Scientist: The target is PqqD family protein, a bacterial protein.
Target sequence: MNKRYKGEEKMINMYGIVPRPCVLSETDSDGKIVLLKPKFKSAFTLKFLAPLSRHKDYKIHLDEVGSAIWKRIDGKMNTGKIAEEISREFGDNVDPVFERVGTFIQQLKYAKLIEY
The binder is a nanobody, and this is its starting sequence: DVQLVESGGGVVQPGGSLRLSCVASGYTFDFKKMGWYRQAPGKEREKVAHIKLSGSTNYADSAKGRFTISRDESKNTVYLQMNSLRPEDTAAYYCRADPEFINEEYWGQGTLVTVSS

The predicted pose of the binder on its target:
């Protein structure tokens, strides 16, 4: 069994994935990203229920690394390149960077915060 | 939408053992760290133990040698094996989970452990 080839195939697959945001975001006072996930998803719910709510969005506060990843999710940069840049920015603190970034990207897609 | 549910608390005599479980459910990101805290009557909540995604563990001095934290392969369940229990271990025990890359923390409702004769 050749683990090197499996690792290379996983990394190649990440280079084919170009994520883009599905939600708005804002930057907090510390320069970190806050994702604004709509509380109401359907056109009916948004039209009739959202005006009754004090808050129409769930806020998801990203930490320093999560914010750096999100800033590169722009519909142009592929996930492999994102992982490379995160590795350069944060060094050994994010190892294994391809696995951790790739997993986070998949979880963002599952949560419908991004698409690809 | 994360929910942490603790179980395994109860009443036990000094020297006894209990195993606490905490199951994370609902939509979740991976947890970089999960752990156990406790709060005795009239005291502040204090860390007992944590386990990181890497498998690295950390214990409060009061827990070393008696308590073992572990995590199942799914990464959404954490355990605290408590041996050689003492009356001073009597407390509400709370599960905590810290997601990766997200600046939030999640807490369970707690499970009561009573150590008395």
């Amino acid at each position: 069994m050749n683990k090197r080839y499996k690792g290379e195939e996983k990394m190649i697959n990440m280079y084919g994935i170009v994520p883009r945001p599905c939600v708005l975001s804002e930057t907090d006072s510390d320069g970190k990203i806050v994702l604004l996930k709509p509380k109401f998803k359907s056109a009916f719910t948004l039209k009739f229920l959202a005006p009754l709510s004090r808050h129409k969005d769930y806020k998801i506060h990203l930490d320093e690394v999560g914010s750096a990843i999100w800033k590169r999710i722009d519909g142009k940069m592929n996930t492999g390149k994102i992982a490379e840049e995160i590795s350069r920015e944060f060094g050994d603190n994010v190892d294994p960077v391809f696995e951790r970034v790739g997993t986070f990207i998949q979880q963002l897609k599952y949560a419908k915060l991004i698409e690809y | 939408d994360v929910q942490l549910v603790e179980s395994g608390g109860g009443v036990v005599q000094p020297g006894g053992s209990l195993r606490l479980s905490c199951v994370a459910s609902g939509y979740t990101f991976d947890f970089k760290k999960m752990g156990w805290y406790r709060q005795a009557p009239g005291k502040e909540r204090e860390k007992v133990a944590h386990i990181k995604l890497s498998g690295s563990t950390n214990y409060a001095d009061s827990a070393k040698g008696r308590f073992t934290i572990s995590r199942d392969e799914s990464k959404n369940t954490v355990y605290l094996q408590m041996n050689s229990l003492r009356p001073e271990d009597t407390a509400a025990y709370y599960c905590r989970a810290d997601p990766e890359f997200i600046n939030e923390e999640y807490w369970g409702q707690g499970t009561l452990v009573t150590v008395s004769s």
Binding throughout this conversation comes from computation: the structures and the outcomes alike are predictions, and no assay has measured any of them.

Scientist: Take N103Y first. What does N103 do in the parent sequence?

Colleague: N103 in the binder's CDR3 pairs backbone to backbone with the target's H61 and rests against H61 and D63. The predicted effect of N103Y is negative. Y103 keeps the backbone pairing and gains contact with target K32 and L62, but the pose shifts, and binder residues Y27 and F29 lose contact with A111 and L108. Probably the larger side chain costs more nearby than it earns. The parent sequence stays as it is.

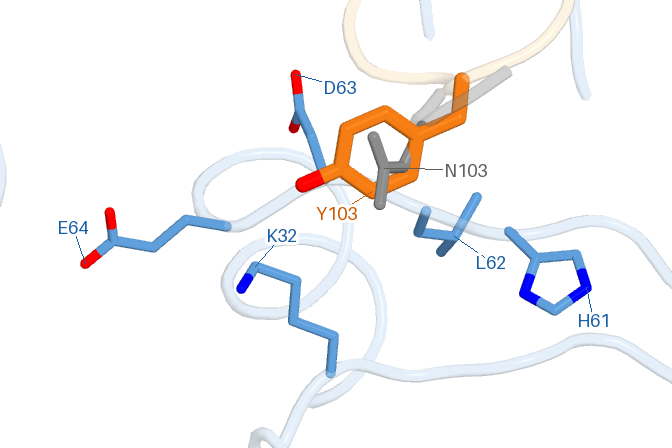
N103Y, with the old side chain in gray, the new one in orange and target residues including K32, H61, L62 and D63 in blue. Dashes in these pictures mark polar contacts in a single prediction; only those that persist from model to model count as bonds in the text.

Scientist: Next is D30N, in CDR1. It removes a charge but hardly changes the size.

Colleague: D30 hydrogen-bonds to target Q107 through both its backbone and its side chain. The substitution is computed to be roughly neutral, so it isn't carried forward. N30 gives up both bonds and rests on T103 instead, while the binder's F29 loses F104 and L108. Those losses would suggest a worse result, so the contacts don't explain the tie.

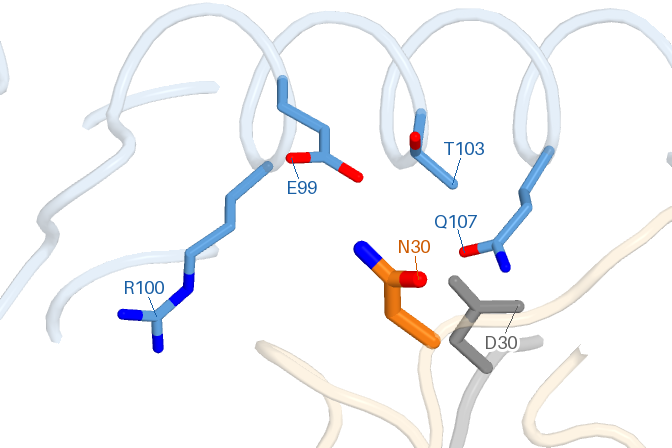
D30N, drawn with target residues E99, R100, T103 and Q107.

Scientist: What about the double mutant Y27Q and E100W?

Colleague: Y27 hydrogen-bonds to the backbone of Q107 and lies against Y110 and A111; E100 forms a salt bridge with the target's R100. Together the two substitutions are expected to hurt. Q27 finds no lasting contact. W100 lies against N93, V94 and R100 but has no charge to pair with that arginine, which may be part of the cost. Binder D30 does pick up a salt bridge to R100, yet F29 loses F104 and L108. The mutant can't say which substitution matters more.

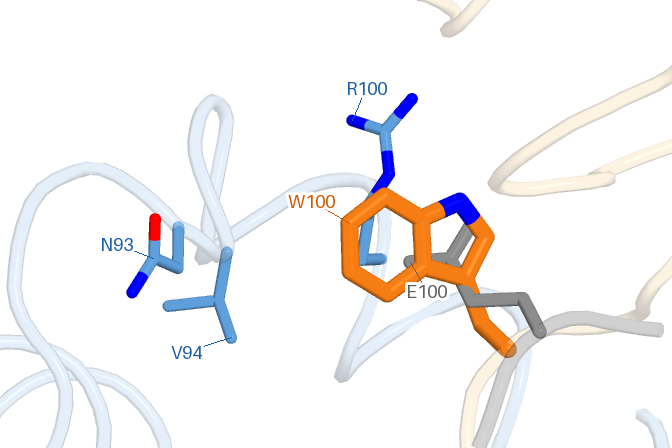
E100W, drawn with target residues N93, V94 and R100.

Scientist: Now three at once on the same parent sequence: D30R, E100D and N103D. The contacts at stake are the Q107 bonds, the R100 salt bridge and the H61 pairing.

Colleague: The predicted effect is close to nil, and the parent sequence stands. R30 forms a salt bridge with target E99, D100 keeps the one with R100, and D103 adds one with target K32 while holding its H61 pairing. D103 also sits near target D63, and like charges repel, which may offset some of the gain. The pose shifts too, so the balance is hard to assign.

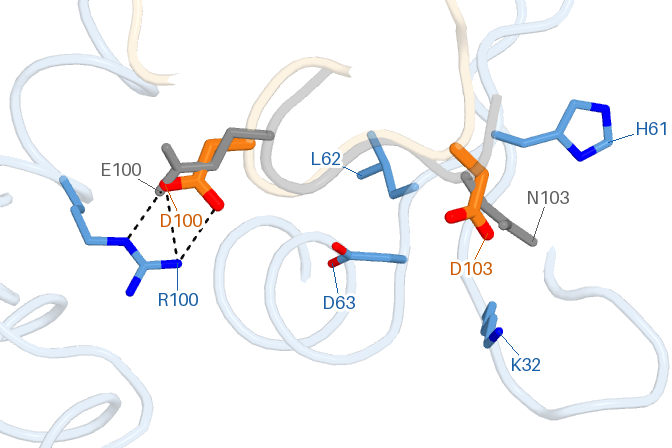
N103D and E100D, drawn with target residues K32, H61, L62, D63 and R100.

Scientist: Does N103W, on its own, fare any differently from the tyrosine at that position?

Colleague: The residue it replaces is the same N103, paired with H61 and touching D63. N103W is computed to be strongly unfavorable, a heavier loss than with tyrosine. The model finds no reliable placement for this mutant, so there are no new contacts to read. Tryptophan's bulk is a plausible cause, in line with the tyrosine result.

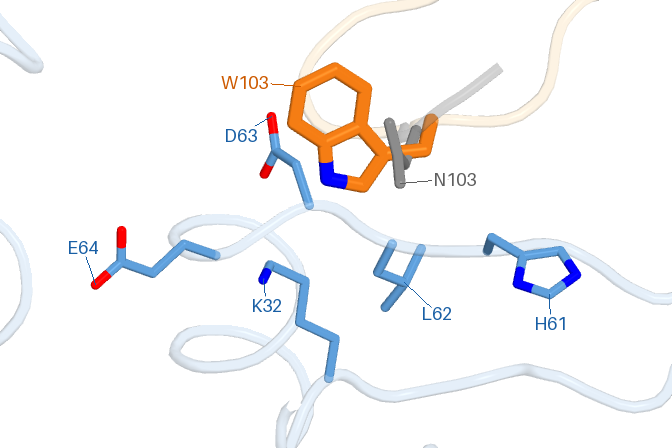
N103W, drawn with target residues including K32, H61, L62 and D63.

Scientist: Here is another triple: D30R, D98L and N103D. E100 stays this time, and D98 has no steady contact to lose.

Colleague: This combination is expected to help, and all three substitutions enter the parent sequence. R30 forms a salt bridge with target E99, touches T103 and keeps a backbone hydrogen bond to Q107. D103 retains the H61 pairing and gains a salt bridge with target K32. L98 still touches nothing steadily. The new opposite-charge pairs are a likely reason, though no single substitution can take the credit.

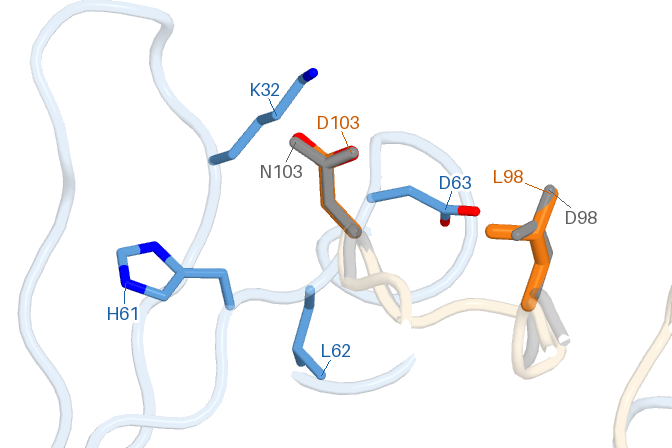
N103D and D98L, drawn with target residues K32, H61, L62 and D63.

Scientist: From that new parent sequence, try F29V, R30Q and F101I. F29 lies against F104, Q107, L108 and A111, and F101 against V65, G66, I69, R100 and F104.

Colleague: F101 also pairs backbone to backbone with target D63, and R30 holds E99. The predicted effect is strongly negative, with no trustworthy pose for the mutant. Two aromatic rings give way to smaller side chains and a positive charge disappears, so lost greasy contact and lost charge pairing are both candidates. The mutant doesn't separate them.

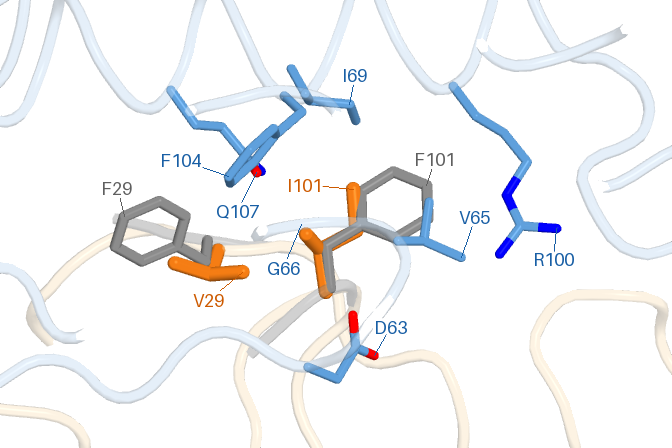
F101I and F29V, drawn with target residues including D63, V65, I69, R100, F104 and Q107.

Scientist: Suppose F101 becomes a larger aromatic instead: F101W, together with E100I?

Colleague: E100 brings its salt bridge with R100, and F101 its D63 pairing and greasy contacts. The pair is expected to hurt badly. W101 keeps the D63 pairing and even reaches V94 and V101, but I100 only grazes F104, and F29 loses F104. An uncharged isoleucine can't replace the salt bridge, which may explain some of the loss. How much belongs to the tryptophan is unclear.

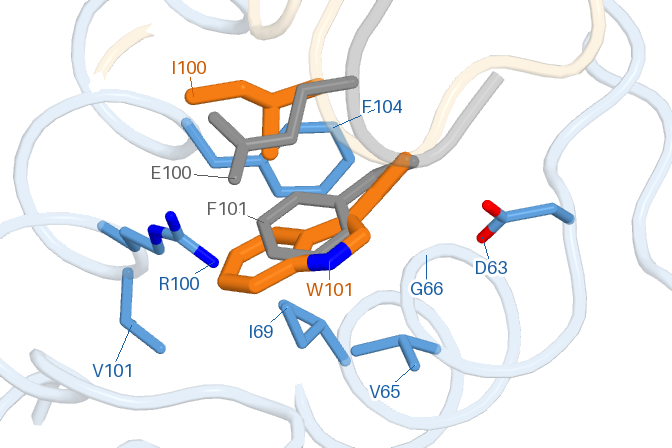
F101W and E100I, drawn with target residues including D63, V65, I69, R100, V101 and F104.

Scientist: R30G is a single substitution. It takes away the side chain that meets E99 and T103.

Colleague: Its predicted effect is negative, and here the loss belongs to position 30 alone. G30 merely skims Q107, and the neighboring F29 loses F104 and L108. Glycine has no side chain to offer E99, so the missing salt bridge is a reasonable explanation.

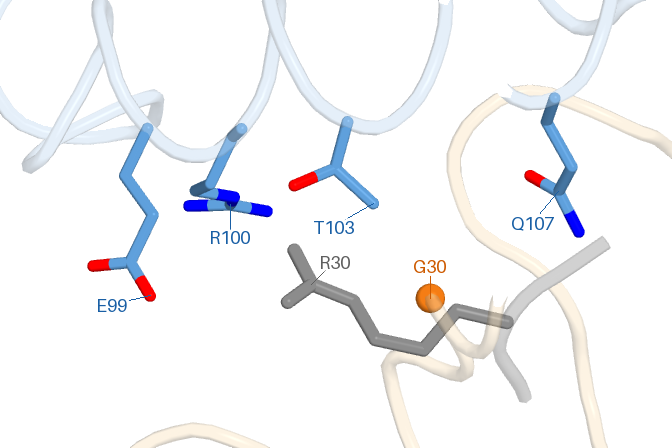
R30G, drawn with target residues E99, R100, T103 and Q107.

Scientist: What if the charges are rearranged with R30D, E100L and D103N?

Colleague: The parent sequence has three salt bridges here: R30 to E99, E100 to R100 and D103 to target K32. Replacing all three residues is computed to be unfavorable. D30 now pairs with R100, and L100 rests on that same arginine, but N103 keeps only its H61 contacts. F29 also loses L108, and E104 loses its hydrogen bond to the backbone of H61. One salt bridge in place of three probably accounts for some of the drop.

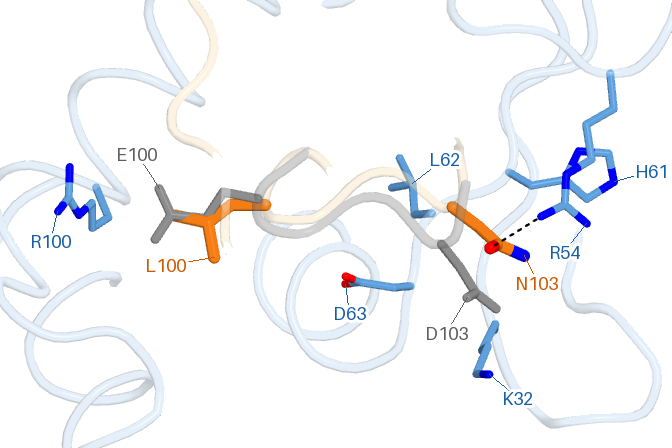
D103N and E100L, drawn with target residues including K32, H61, D63 and R100.

Scientist: E104 has come up, so consider E104K alone. It swaps the side chain that bonds to H61's backbone for one of opposite charge.

Colleague: The substitution is computed to be favorable, and K104 joins the parent sequence. Yet K104 makes no steady contact with the target, and the hydrogen bond to H61 is gone. The contacts don't account for the gain.

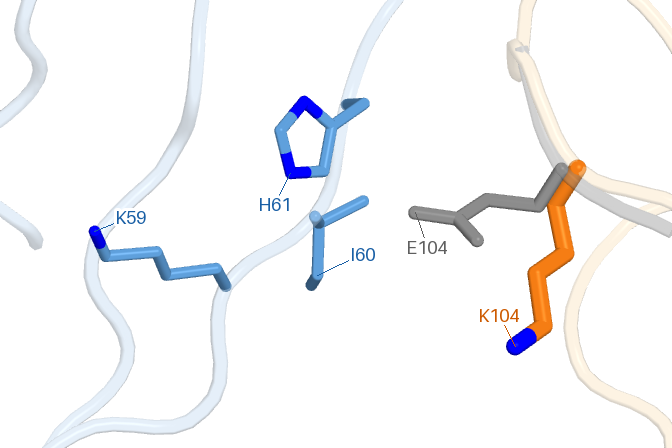
E104K, drawn with target residues K59, I60 and H61.

Scientist: Then test some reversals: R30D, D103N and K104E. That leaves D98L as the only difference from the starting sequence.

Colleague: The mutant gives up R30's salt bridge with E99 and D103's with target K32; K104 has no contact to lose. It is expected to hurt badly. D30 returns to hydrogen-bonding Q107, N103 keeps its H61 pairing, E104 just brushes K59 and I60, and the pose shifts. Losing two salt bridges fits the result. D98L by itself evidently doesn't preserve the predicted gain.

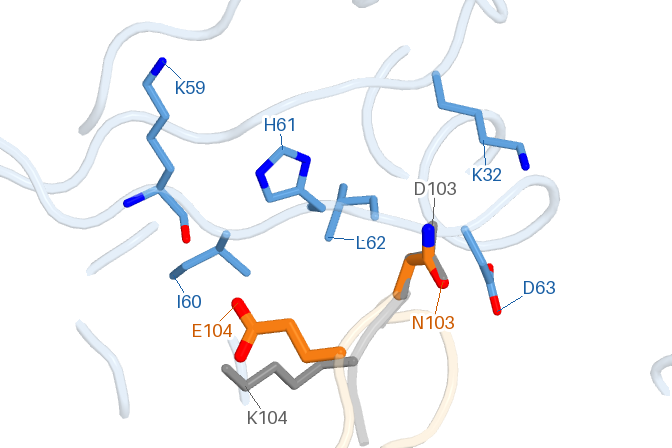
D103N and K104E, drawn with target residues including K32, K59, H61 and D63.

Scientist: F29Y and R30K look milder: one ring for another, one positive charge for another.

Colleague: F29 touches F104, Q107 and L108, while R30 has E99, T103 and a backbone bond to Q107. Mild or not, the pair is computed to be strongly unfavorable. K30 keeps the E99 salt bridge but nothing else, and Y29 touches only Q107. Tyrosine's polar hydroxyl may suit this greasy spot poorly. The mutant also hints that positive charge alone isn't enough at position 30.

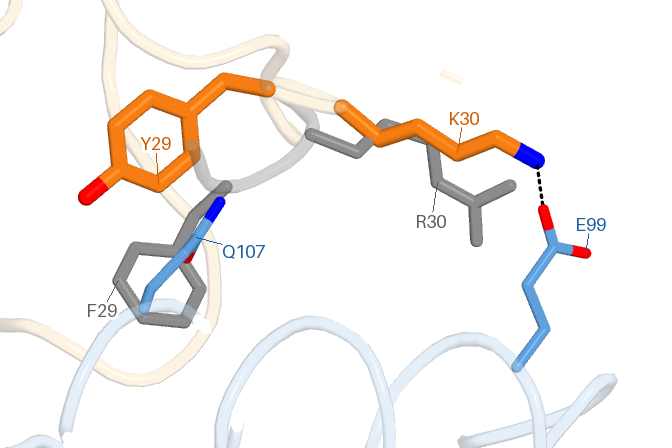
F29Y and R30K, with the old binder laid onto the new pose and target residues E99 and Q107.

Scientist: And Y27N, R30Y and D103T? In the current parent sequence, Y27 only grazes Q107.

Colleague: R30 and D103 have more to lose, namely their salt bridges with E99 and target K32. The predicted effect is strongly negative. N27 hydrogen-bonds to target K37, Y30 moves onto Q106 and Y110, and T103 keeps the H61 pairing and adds a side-chain bond to H61's backbone. Meanwhile F29 loses F104 and L108, and the binder's K32 loses its salt bridge with D63. Neutral Y30 and T103 can't restore the charge pairs, a likely part of the loss.

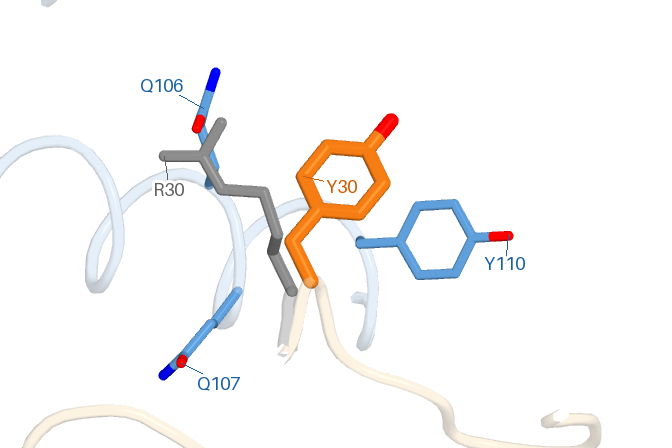
R30Y, with the old binder laid onto the new pose and target residues Q106, Q107 and Y110.

Scientist: Staying at position 27, what does Y27A do alongside K52N in CDR2? K52 has no steady contact at all.

Colleague: The two together are expected to help, and both are carried forward. Neither A27 nor N52 touches the target steadily, so the contacts give no reason for the gain, and it can't be divided between them.

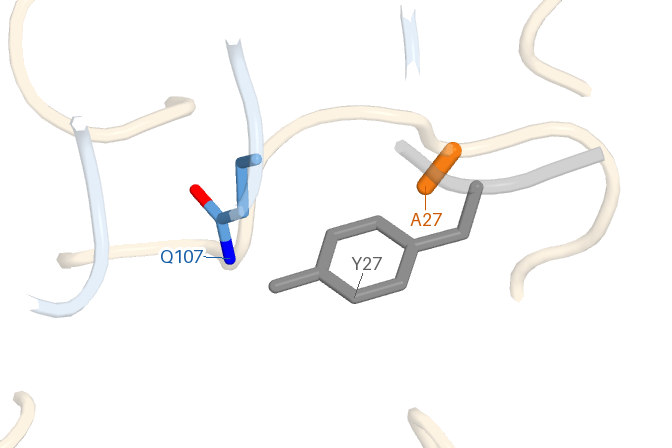
Y27A, drawn with target residue Q107.

Scientist: With that parent sequence, how do K32G and F101W do? The binder's K32 forms a salt bridge with target D63.

Colleague: F101 pairs with that same D63 and sits among V65, G66, I69, R100 and F104. The predicted effect is strongly negative. W101 keeps the pairing and touches V94 and V101 as well, but G32 touches nothing. F29 loses F104, and D103 loses its salt bridge with the target's own K32. Glycine can't pair with D63, which is one probable cause; the tryptophan may be another.

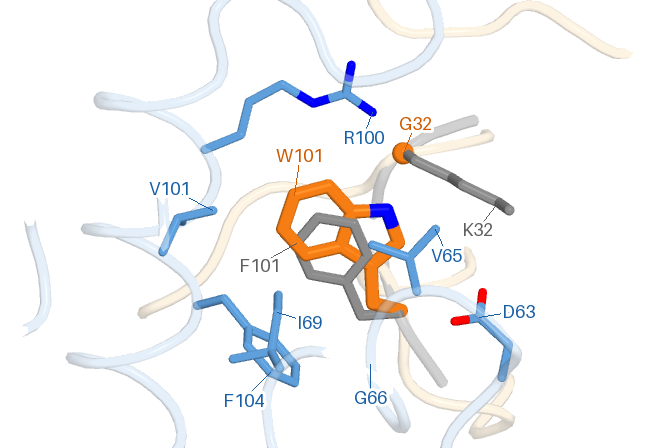
F101W and K32G, drawn with target residues including D63, V65, I69, R100 and F104.

Scientist: F101W also comes with F29M and D103Y. Does it do better in that company?

Colleague: F29's contacts with F104 and L108 are at risk, along with D103's salt bridge to target K32. This mutant, too, is computed to be strongly unfavorable. M29 reaches only Q107, and Y103 keeps the H61 pairing and touches L62 but has no charge for K32. W101 again makes broad contact, and R30 now touches R100. The lost salt bridge and the thinner contact at position 29 both fit the drop.

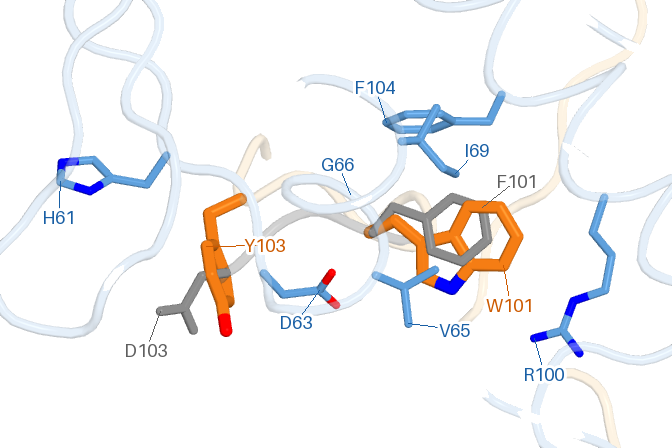
F101W and D103Y, drawn with target residues including H61, D63, V65, R100 and F104.

Scientist: What about more polar choices, R30N, F101Y and I102S? I102 rests on F104.

Colleague: R30's salt bridge and F101's greasy contacts are at stake as well. The triple is expected to hurt badly, and the model offers no dependable pose. Adding polar groups beside a greasy surface while removing a charge is a plausible cause, though the three effects can't be separated.

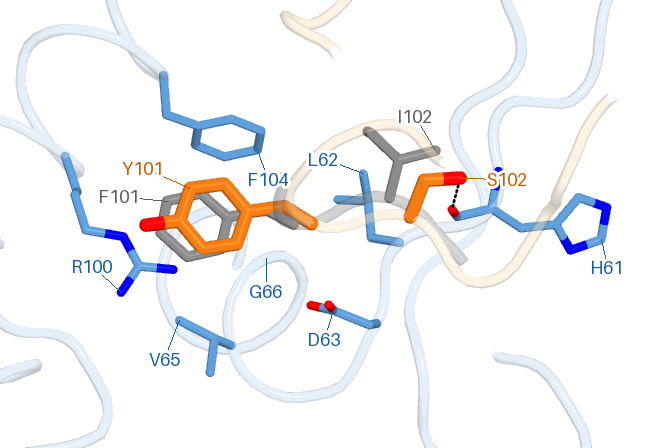
F101Y and I102S, drawn with target residues including H61, D63, V65, R100 and F104.

Scientist: Then R30V with F101R, which moves the positive charge from CDR1 to CDR3.

Colleague: The same E99 salt bridge and F101 contacts are affected. The predicted effect is strongly negative. R101 keeps the backbone pairing with D63 and adds a salt bridge to it, but it sits close to the target's R100, and I102 loses F104. V30 just skims T103 and Q107. Repulsion between the two arginines probably contributes, as does the missing charge at position 30.

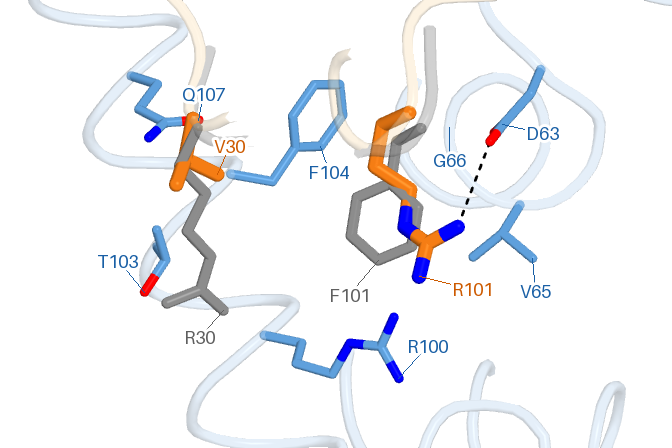
F101R and R30V, drawn with target residues including D63, V65, R100, T103, F104 and Q107.

Scientist: Which sequence ends up best?

Colleague: The parent sequence as it now stands, with Y27A, D30R, K52N, D98L, N103D and E104K. It is predicted to be far better than the start.
Final sequence: DVQLVESGGGVVQPGGSLRLSCVASGATFRFKKMGWYRQAPGKEREKVAHINLSGSTNYADSAKGRFTISRDESKNTVYLQMNSLRPEDTAAYYCRALPEFIDKEYWGQGTLVTVSS

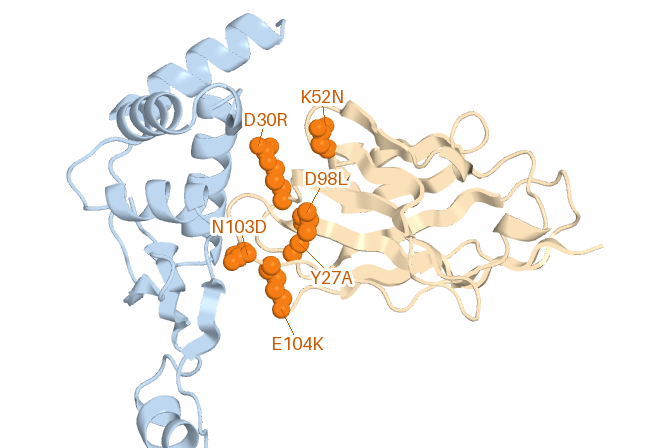
The whole final complex, with the target in pale blue, the binder in pale orange and the side chains that differ from the start as orange spheres.

Scientist: So what does this target want from a binder?

Colleague: The predictions favor greasy side chains set among well-placed charges. F101 is the center, against V65, G66, I69, R100 and F104, and F29 covers F104, Q107 and L108. Every replacement tried at either position falls in a strongly negative mutant, though always in company. I102 adds greasy contact with F104, and its one replacement, serine, was also tested only in company.

Scientist: And the charges?

Colleague: Arginine is favored at 30, facing E99; removing its side chain hurts even as a single substitution, and lysine does badly alongside F29Y. Glutamate suits 100, facing R100, and aspartate in its place appears only in a neutral mixture. Aspartate looks best at 103, near the target's K32, while bulky tyrosine and tryptophan hurt there even alone. Lysine at 32 pairs with D63, though only glycine was tried instead, together with F101W.

Scientist: What should a designer avoid?

Colleague: Avoid bulk at 103, lost charge at 30 and a positive charge at 101, beside R100. Don't judge by contacts alone, either: E104K is favorable by itself, and Y27A with K52N as a pair, yet none of those new side chains holds the target steadily.